User: The target is methylated-DNA--[protein]-cysteine S-methyltransferase from Pollutimonas subterranea.

Target sequence: MQADTPDRVKELFQQTQEELDAYFRSERRSFTVPLHVEGTEFQKKIWRALLDIPYGESASYGDVARAAGLTPQHGRPTGMAVGRNPISIIIPCHRVLGGGGVLTGYTGGLDRKLMLLQLEGFTMGKGGLNQPPRP

Starting nanobody, numbered sequentially rather than by an antibody scheme: QVQLVESGGGLVRPGGSLRLSCAASGSTDDINPMGWYRQAPGKQRELVARIYRLGLTEYADSVKGRFTISRDNAKNAVYLQMNSLKPEDTAVYYCNAEDLFRGGTSYWGQGTQVTVSS

Backbone model:
Amino acid sequence: MQADTPDRVKELFQQTQEELDAYFRSERRSFTVPLHVEGTEFQKKIWRALLDIPYGESASYGDVARAAGLTPQHGRPTGMAVGRNPISIIIPCHRVLGGGGVLTGYTGGLDRKLMLLQLEGFTMGKGGLNQPPRP
Amino acid sequence: QVQLVESGGGLVRPGGSLRLSCAASGSTDDINPMGWYRQAPGKQRELVARIYRLGLTEYADSVKGRFTISRDNAKNAVYLQMNSLKPEDTAVYYCNAEDLFRGGTSYWGQGTQVTVSS
Repeated sequence: MQADTPDRVKELFQQTQEELDAYFRSERRSFTVPLHVEGTEFQKKIWRALLDIPYGESASYGDVARAAGLTPQHGRPTGMAVGRNPISIIIPCHRVLGGGGVLTGYTGGLDRKLMLLQLEGFTMGKGGLNQPPRP
Repeated sequence: QVQLVESGGGLVRPGGSLRLSCAASGSTDDINPMGWYRQAPGKQRELVARIYRLGLTEYADSVKGRFTISRDNAKNAVYLQMNSLKPEDTAVYYCNAEDLFRGGTSYWGQGTQVTVSS
């Protein structure tokens, strides 16, 4: 569906706002708004892998690379693609952590990344962030 | 490109059950969600149920409690268990999948007929 009428665009913005508002109120854990995303095939592989990280869970950069069908040797290119994520929060790049659960790299800043993770139930422990128990 | 093949339709008496299956092939990493729509003669196609890769489900009010959608990610398949069928469930049921990054773009199966009749 390619024709973007003013009404369709308005409906999409309204849906996006409603879903984000509910997410920040901890009333929604996943998004249903349709995505229109441009990027290289490599970037899209990484962004698909990000979309499979559940709310309240995390993945390493190596995990993301493996899920995208890449080797751990692609760590730096994977990190660059994660940082080029065009739709923060909805494509959940904030759920990617460094080794040992270390809070690293986020285009919007580490304070925002930490806030999103804490919203999703992560807590700060001695060795870094700890994800919440599965429901 | 994604190809969707439905199966499991048929004729059943009111109160009976059917299980629809849809197998996806091709670029299946490029789709989310998958689900079922139906169209009765002279009516518009309507959502019946859909399921996202992480397990979120949505149902039309008219089928809640009677229909259950499920997904086998390893087989790239989605299933619709239809219980307590009513004559008003008579329709062609279409498998649907949405493109992950080309918002609004859908893939459709050819449809399978479900007829509920005494």

All structures and outcomes here are computed, so real binding may differ. What does L100→I + G103→D do in the binder's CDR3?

Reply: L100 rests against target R48 and L51, while G103 forms a backbone hydrogen bond with target L35. Predicted affinity falls sharply, and the model finds no reliable pose. Isoleucine's branching may fit poorly, or aspartate may crowd the backbone pairing.

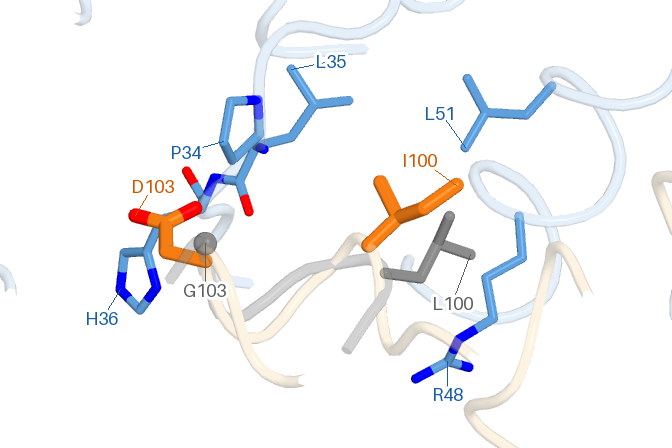
L100→I + G103→D near target L35, R48 and L51, with old side chains gray, new ones orange and target residues blue. These views use one predicted model apiece and draw its polar contacts as dashes; a bond that most other predictions lack is treated as absent in the text.

User: What about F101→W + G104→V?

Reply: Binder F101 nestles among target V37, K44, W47, R48 and L51 and pairs its backbone with V37; G104 only grazes target P34. This variant scores far below the starting design. Its placement is uncertain, but tryptophan may be too large for that pocket.

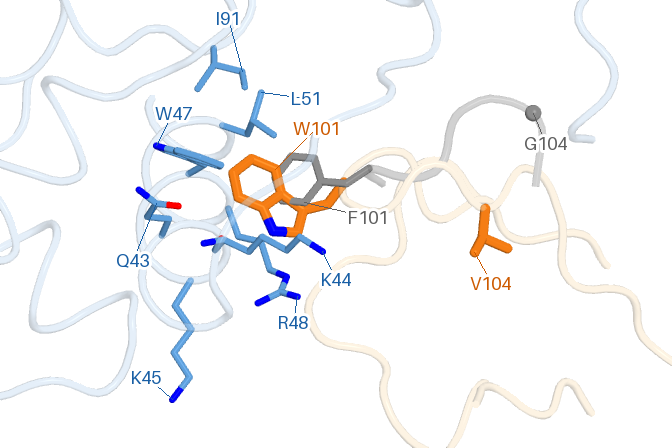
F101→W + G104→V overlaid on the earlier pose, near target K44, W47, R48 and L51.

User: And L100→D + F101→H?

Reply: These binder neighbors both cover target R48 and L51. Replacing them is expected to hurt badly, and no dependable pose emerges. Polar side chains probably suit this largely nonpolar contact poorly, even with arginine nearby.

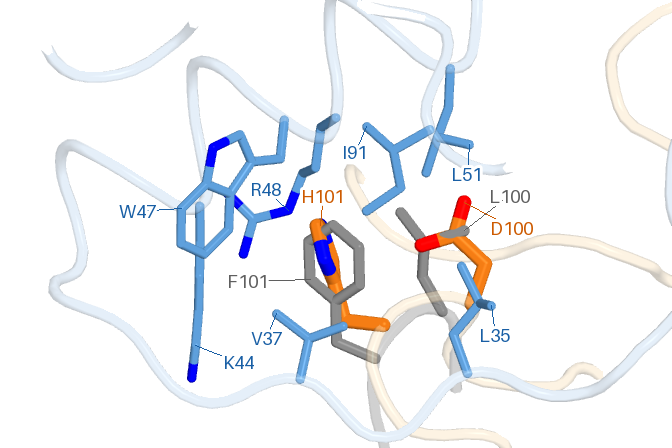
L100→D + F101→H overlaid on the earlier pose, near target V37, W47, R48 and L51.

User: How does G103→L + T105→G fare?

Reply: Binder G103 bonds to the backbone of target L35, whereas T105 has no lasting contact. Predicted affinity drops steeply, with no clear docking position. As with aspartate, a side chain at 103 may obstruct the close approach of the backbones, though the new glycine could also loosen CDR3.

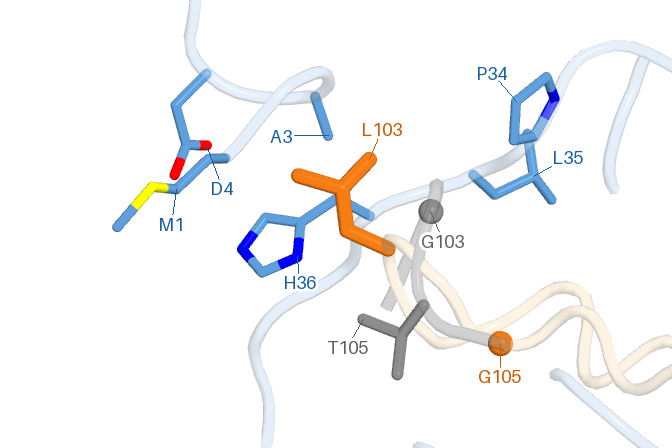
G103→L + T105→G near target P34, L35 and H36.

User: What happens with R53→N + G104→Y?

Reply: R53, in the binder's CDR2, forms a salt bridge with target D52, and G104 brushes target P34. The result scores well below the starting design and cannot be placed reliably. Asparagine cannot supply the charge pair, which may contribute alongside tyrosine's bulk.

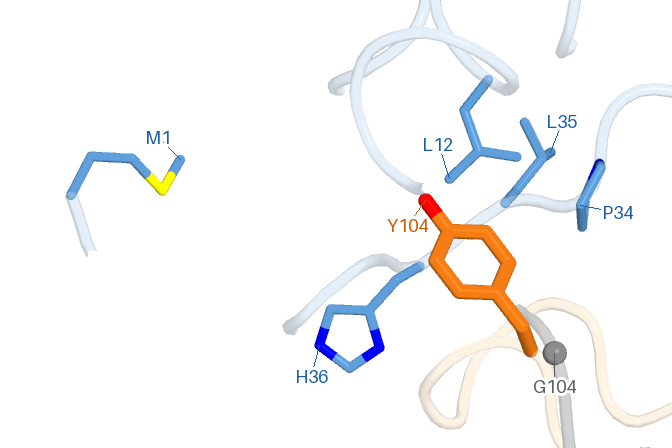
G104→Y near target L12, P34 and H36.

User: What about D30→Y + L54→W?

Reply: D30, in the binder's CDR1, has a salt bridge to target R48, and L54 in CDR2 lies against target D52 and P54. This pair is expected to help and becomes the baseline. Y30 lies along target K44, K45 and R48, hydrogen bonding to E41 and to the backbone of E41 and K45. W54 rests on target L51, while binder R53 and F101 gain contact with target R48 and L35, respectively. Broader aromatic coverage of the helix plausibly outweighs the lost salt bridge, though neither substitution is tested alone.

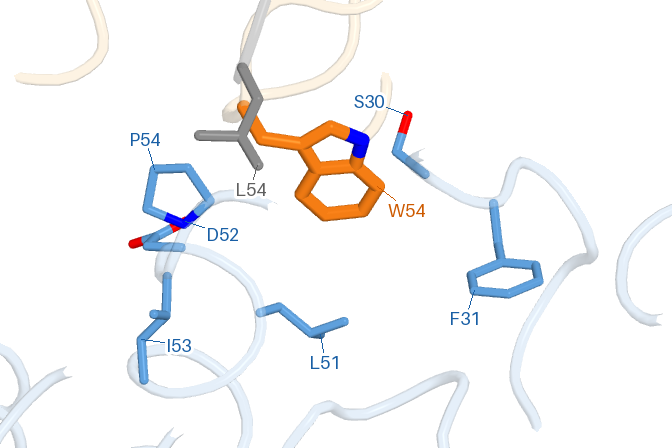
L54→W near target F31, L51, D52 and P54.

User: From there, what does Y30→H + R102→E do?

Reply: Binder Y30 spans target E41, K44, K45 and R48, while R102 skims target L35 and H36. The variant scores below the baseline. H30 keeps only the R48 contact, and binder D29 and R53 lose their hold on that arginine. Binder E102 and D99 gain salt bridges to target K44 and R48, and L100 and F101 add contacts with target L35 and I91. These gains apparently cannot offset the losses.

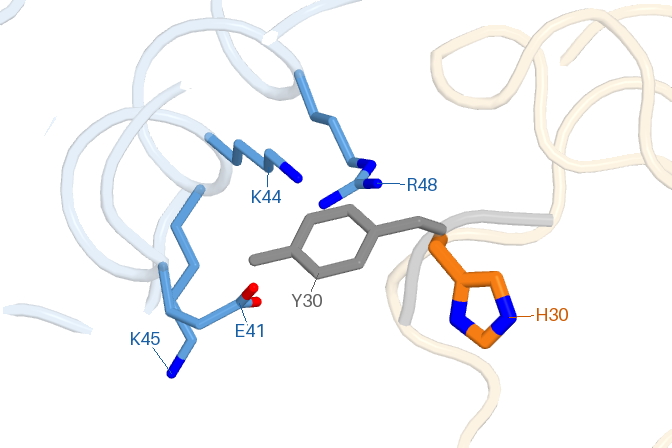
Y30→H near target E41, K44, K45 and R48.

User: And Y30→N + G104→T?

Reply: Binder Y30 supplies the same helix contacts, and G104 now sits at the edge of target Q2. Predicted affinity falls a long way. The pose shifts, N30 only hydrogen bonds to target R48, and T104 finds no stable partner. Like histidine, asparagine seems too short to replace tyrosine.

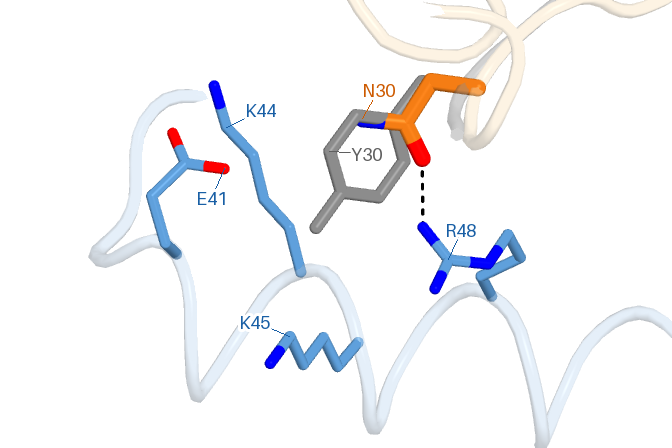
Y30→N near target E41, K44, K45 and R48.

User: What comes of Y52→R + F101→M?

Reply: Binder Y52 leans on target T32, and F101 fills the pocket between the target's helix and its L35 and V37. The substitutions are expected to hurt greatly, leaving no trustworthy pose. Both exchange a flat ring for a flexible chain, which may pack less snugly.

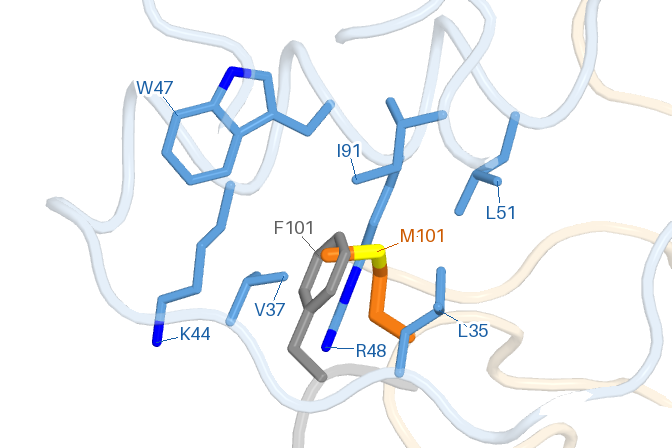
F101→M near target L35, V37, W47 and L51.

User: How about Y52→W + G104→D?

Reply: Binder Y52 touches target T32, and G104 hardly reaches target Q2. Predicted affinity rises, and this variant becomes the baseline. W52 keeps the T32 contact, while D104 forms a salt bridge with target R8, on another helix. That charge pair is a plausible reason, since neutral valine, tyrosine and threonine at 104 all appear in losing variants, but the larger ring at 52 may contribute too.

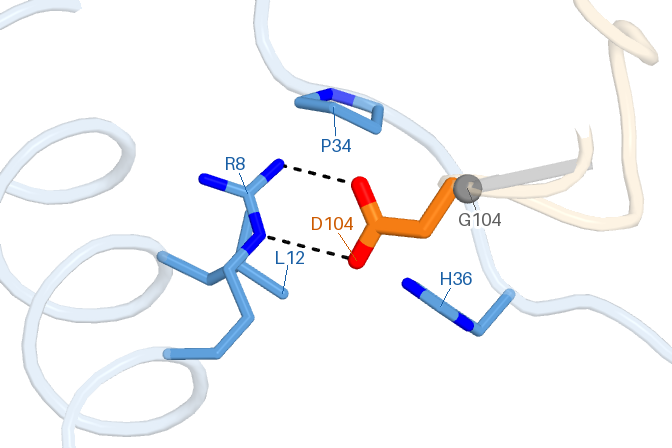
G104→D near target R8, L12, P34 and H36.

User: What does D29→S + F101→L do?

Reply: Binder D29 has a backbone hydrogen bond to target R48, and F101 occupies the pocket beside target W47. The pair scores far below the baseline, without a settled pose. Being hydrophobic may not suffice at 101, although losing the charge at 29 could also matter.

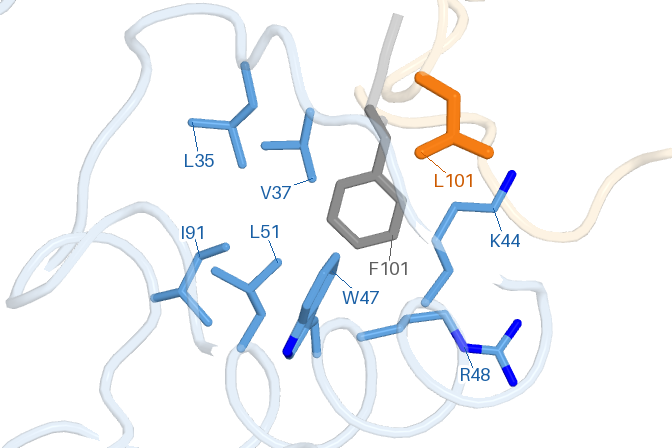
F101→L overlaid on the earlier pose, near target L35, V37, W47 and L51.

User: And W54→F + F101→Y?

Reply: Binder W54 covers target L51, which also lines the F101 pocket. Both positions stay aromatic, yet predicted affinity plunges and the pose is unresolved. The added hydroxyl may be hard to bury, or the smaller ring at 54 may cover too little.

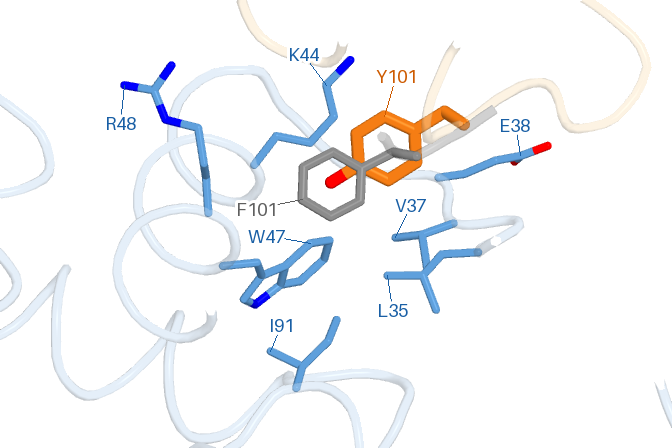
F101→Y overlaid on the earlier pose, near target V37, E38, K44 and W47.

User: What about W52→I + D104→N?

Reply: Binder W52 sits on target T32, and D104 pairs with target R8. This is expected to hurt severely, and the model cannot dock the variant with confidence. Asparagine keeps aspartate's shape without its charge, so the loss fits a role for the salt bridge, but the ring at 52 disappears too.

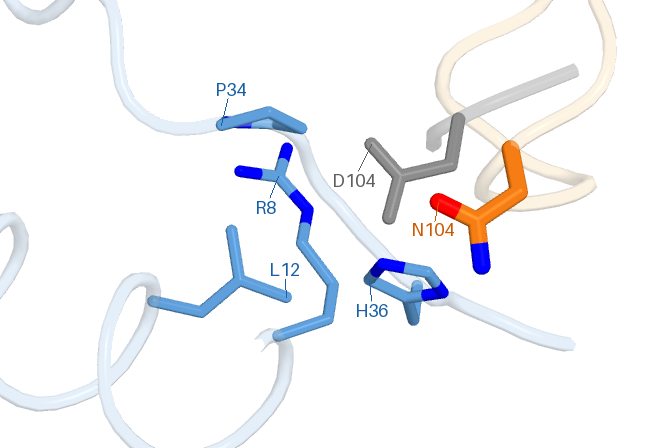
D104→N overlaid on the earlier pose, near target R8, L12 and P34.

User: How does W52→Y + W54→K fare?

Reply: These binder tryptophans contact target T32 and L51, respectively. The variant lands far below the baseline in predicted affinity, with no convincing pose. Tyrosine at 52 is tolerated in earlier baselines, so suspicion falls on lysine, a charged partner for nonpolar L51.

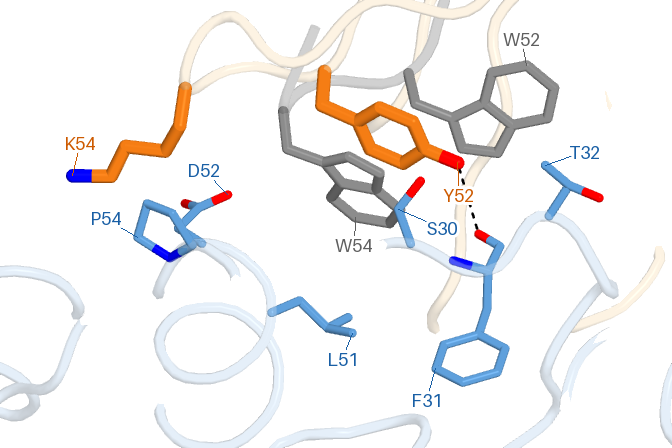
W52→Y + W54→K near target T32, L51 and D52.

User: What happens with Y30→H + G103→P?

Reply: Binder Y30 hydrogen bonds to target E41 and lies along K44, K45 and R48; G103 pairs with the backbone of target L35. Predicted affinity falls drastically, and no firm pose is found. The earlier H30 variant still docks, so proline may be the greater problem: it restricts the loop and has no backbone NH to donate.

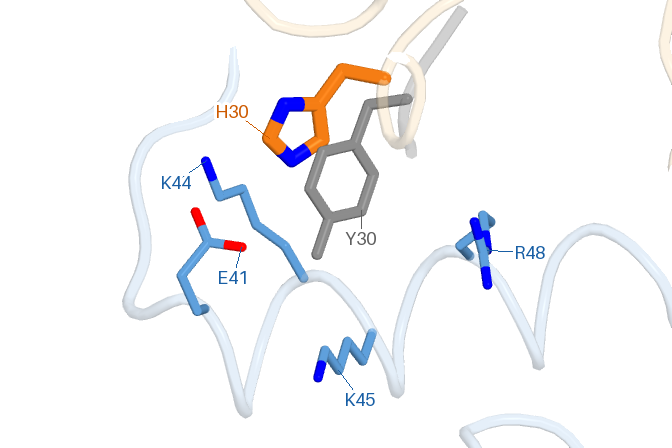
Y30→H overlaid on the earlier pose, near target E41, K44, K45 and R48.

User: And R53→V + R102→Y?

Reply: Binder R53 bridges to target D52 and rests against R48 despite their like charges, while R102 just brushes target L35. This variant scores far below the baseline, and its placement is doubtful. Valine, like asparagine, gives up the salt bridge, a plausible cost, though tyrosine's share is unknown.

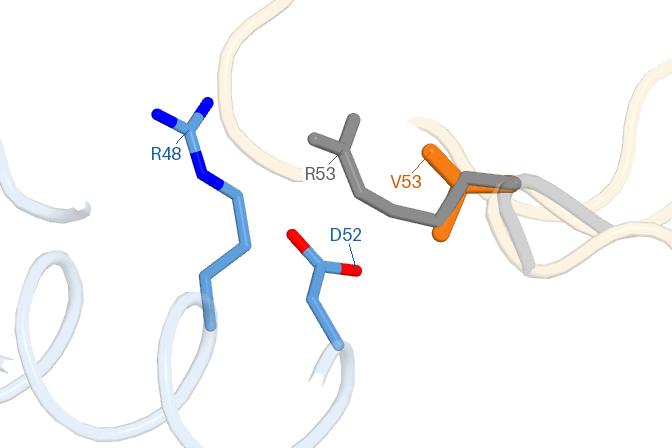
R53→V overlaid on the earlier pose, near target R48 and D52.

User: Which design comes out best overall?

Reply: The one carrying D30→Y + Y52→W + L54→W + G104→D. It scores far above the start, and its predicted interface is moderately confident.

Final sequence: QVQLVESGGGLVRPGGSLRLSCAASGSTDYINPMGWYRQAPGKQRELVARIWRWGLTEYADSVKGRFTISRDNAKNAVYLQMNSLKPEDTAVYYCNAEDLFRGDTSYWGQGTQVTVSS

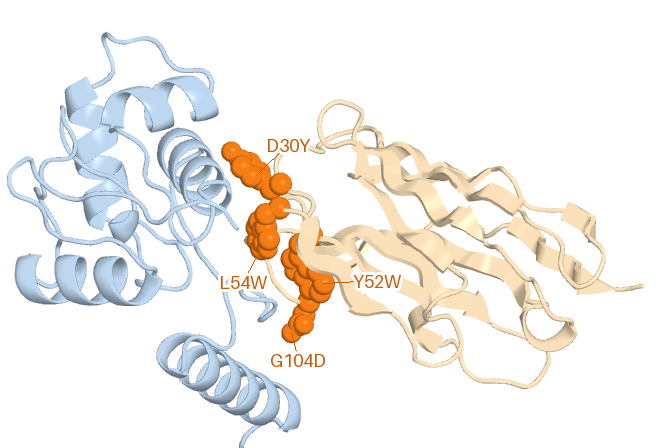
The final complex, with the target pale blue, the binder pale orange and side chains that differ from the start as orange spheres.

User: What does this target want from a binder?

Reply: The predictions favor nonpolar coverage of the target helix from E41 to D52, with backbone pairing to the neighboring loop. At the center, binder F101 fills the pocket formed by target L35, V37, K44, W47, R48 and L51, supported by L100. Binder F101 and G103 pair their backbones with target V37 and L35.

Around that core, they favor large aromatics on the binder: Y30 along target E41, K44, K45 and R48, W54 on L51, and W52 on T32. Charge pairs flank it, joining binder R53 to target D52 and binder D104 to target R8.

They disfavor replacing F101 or G103, even with similar aromatics at 101, as well as shortening the side chain at 30 or removing the charges at 53 and 104. Because every variant combines substitutions, each single-position preference remains an inference.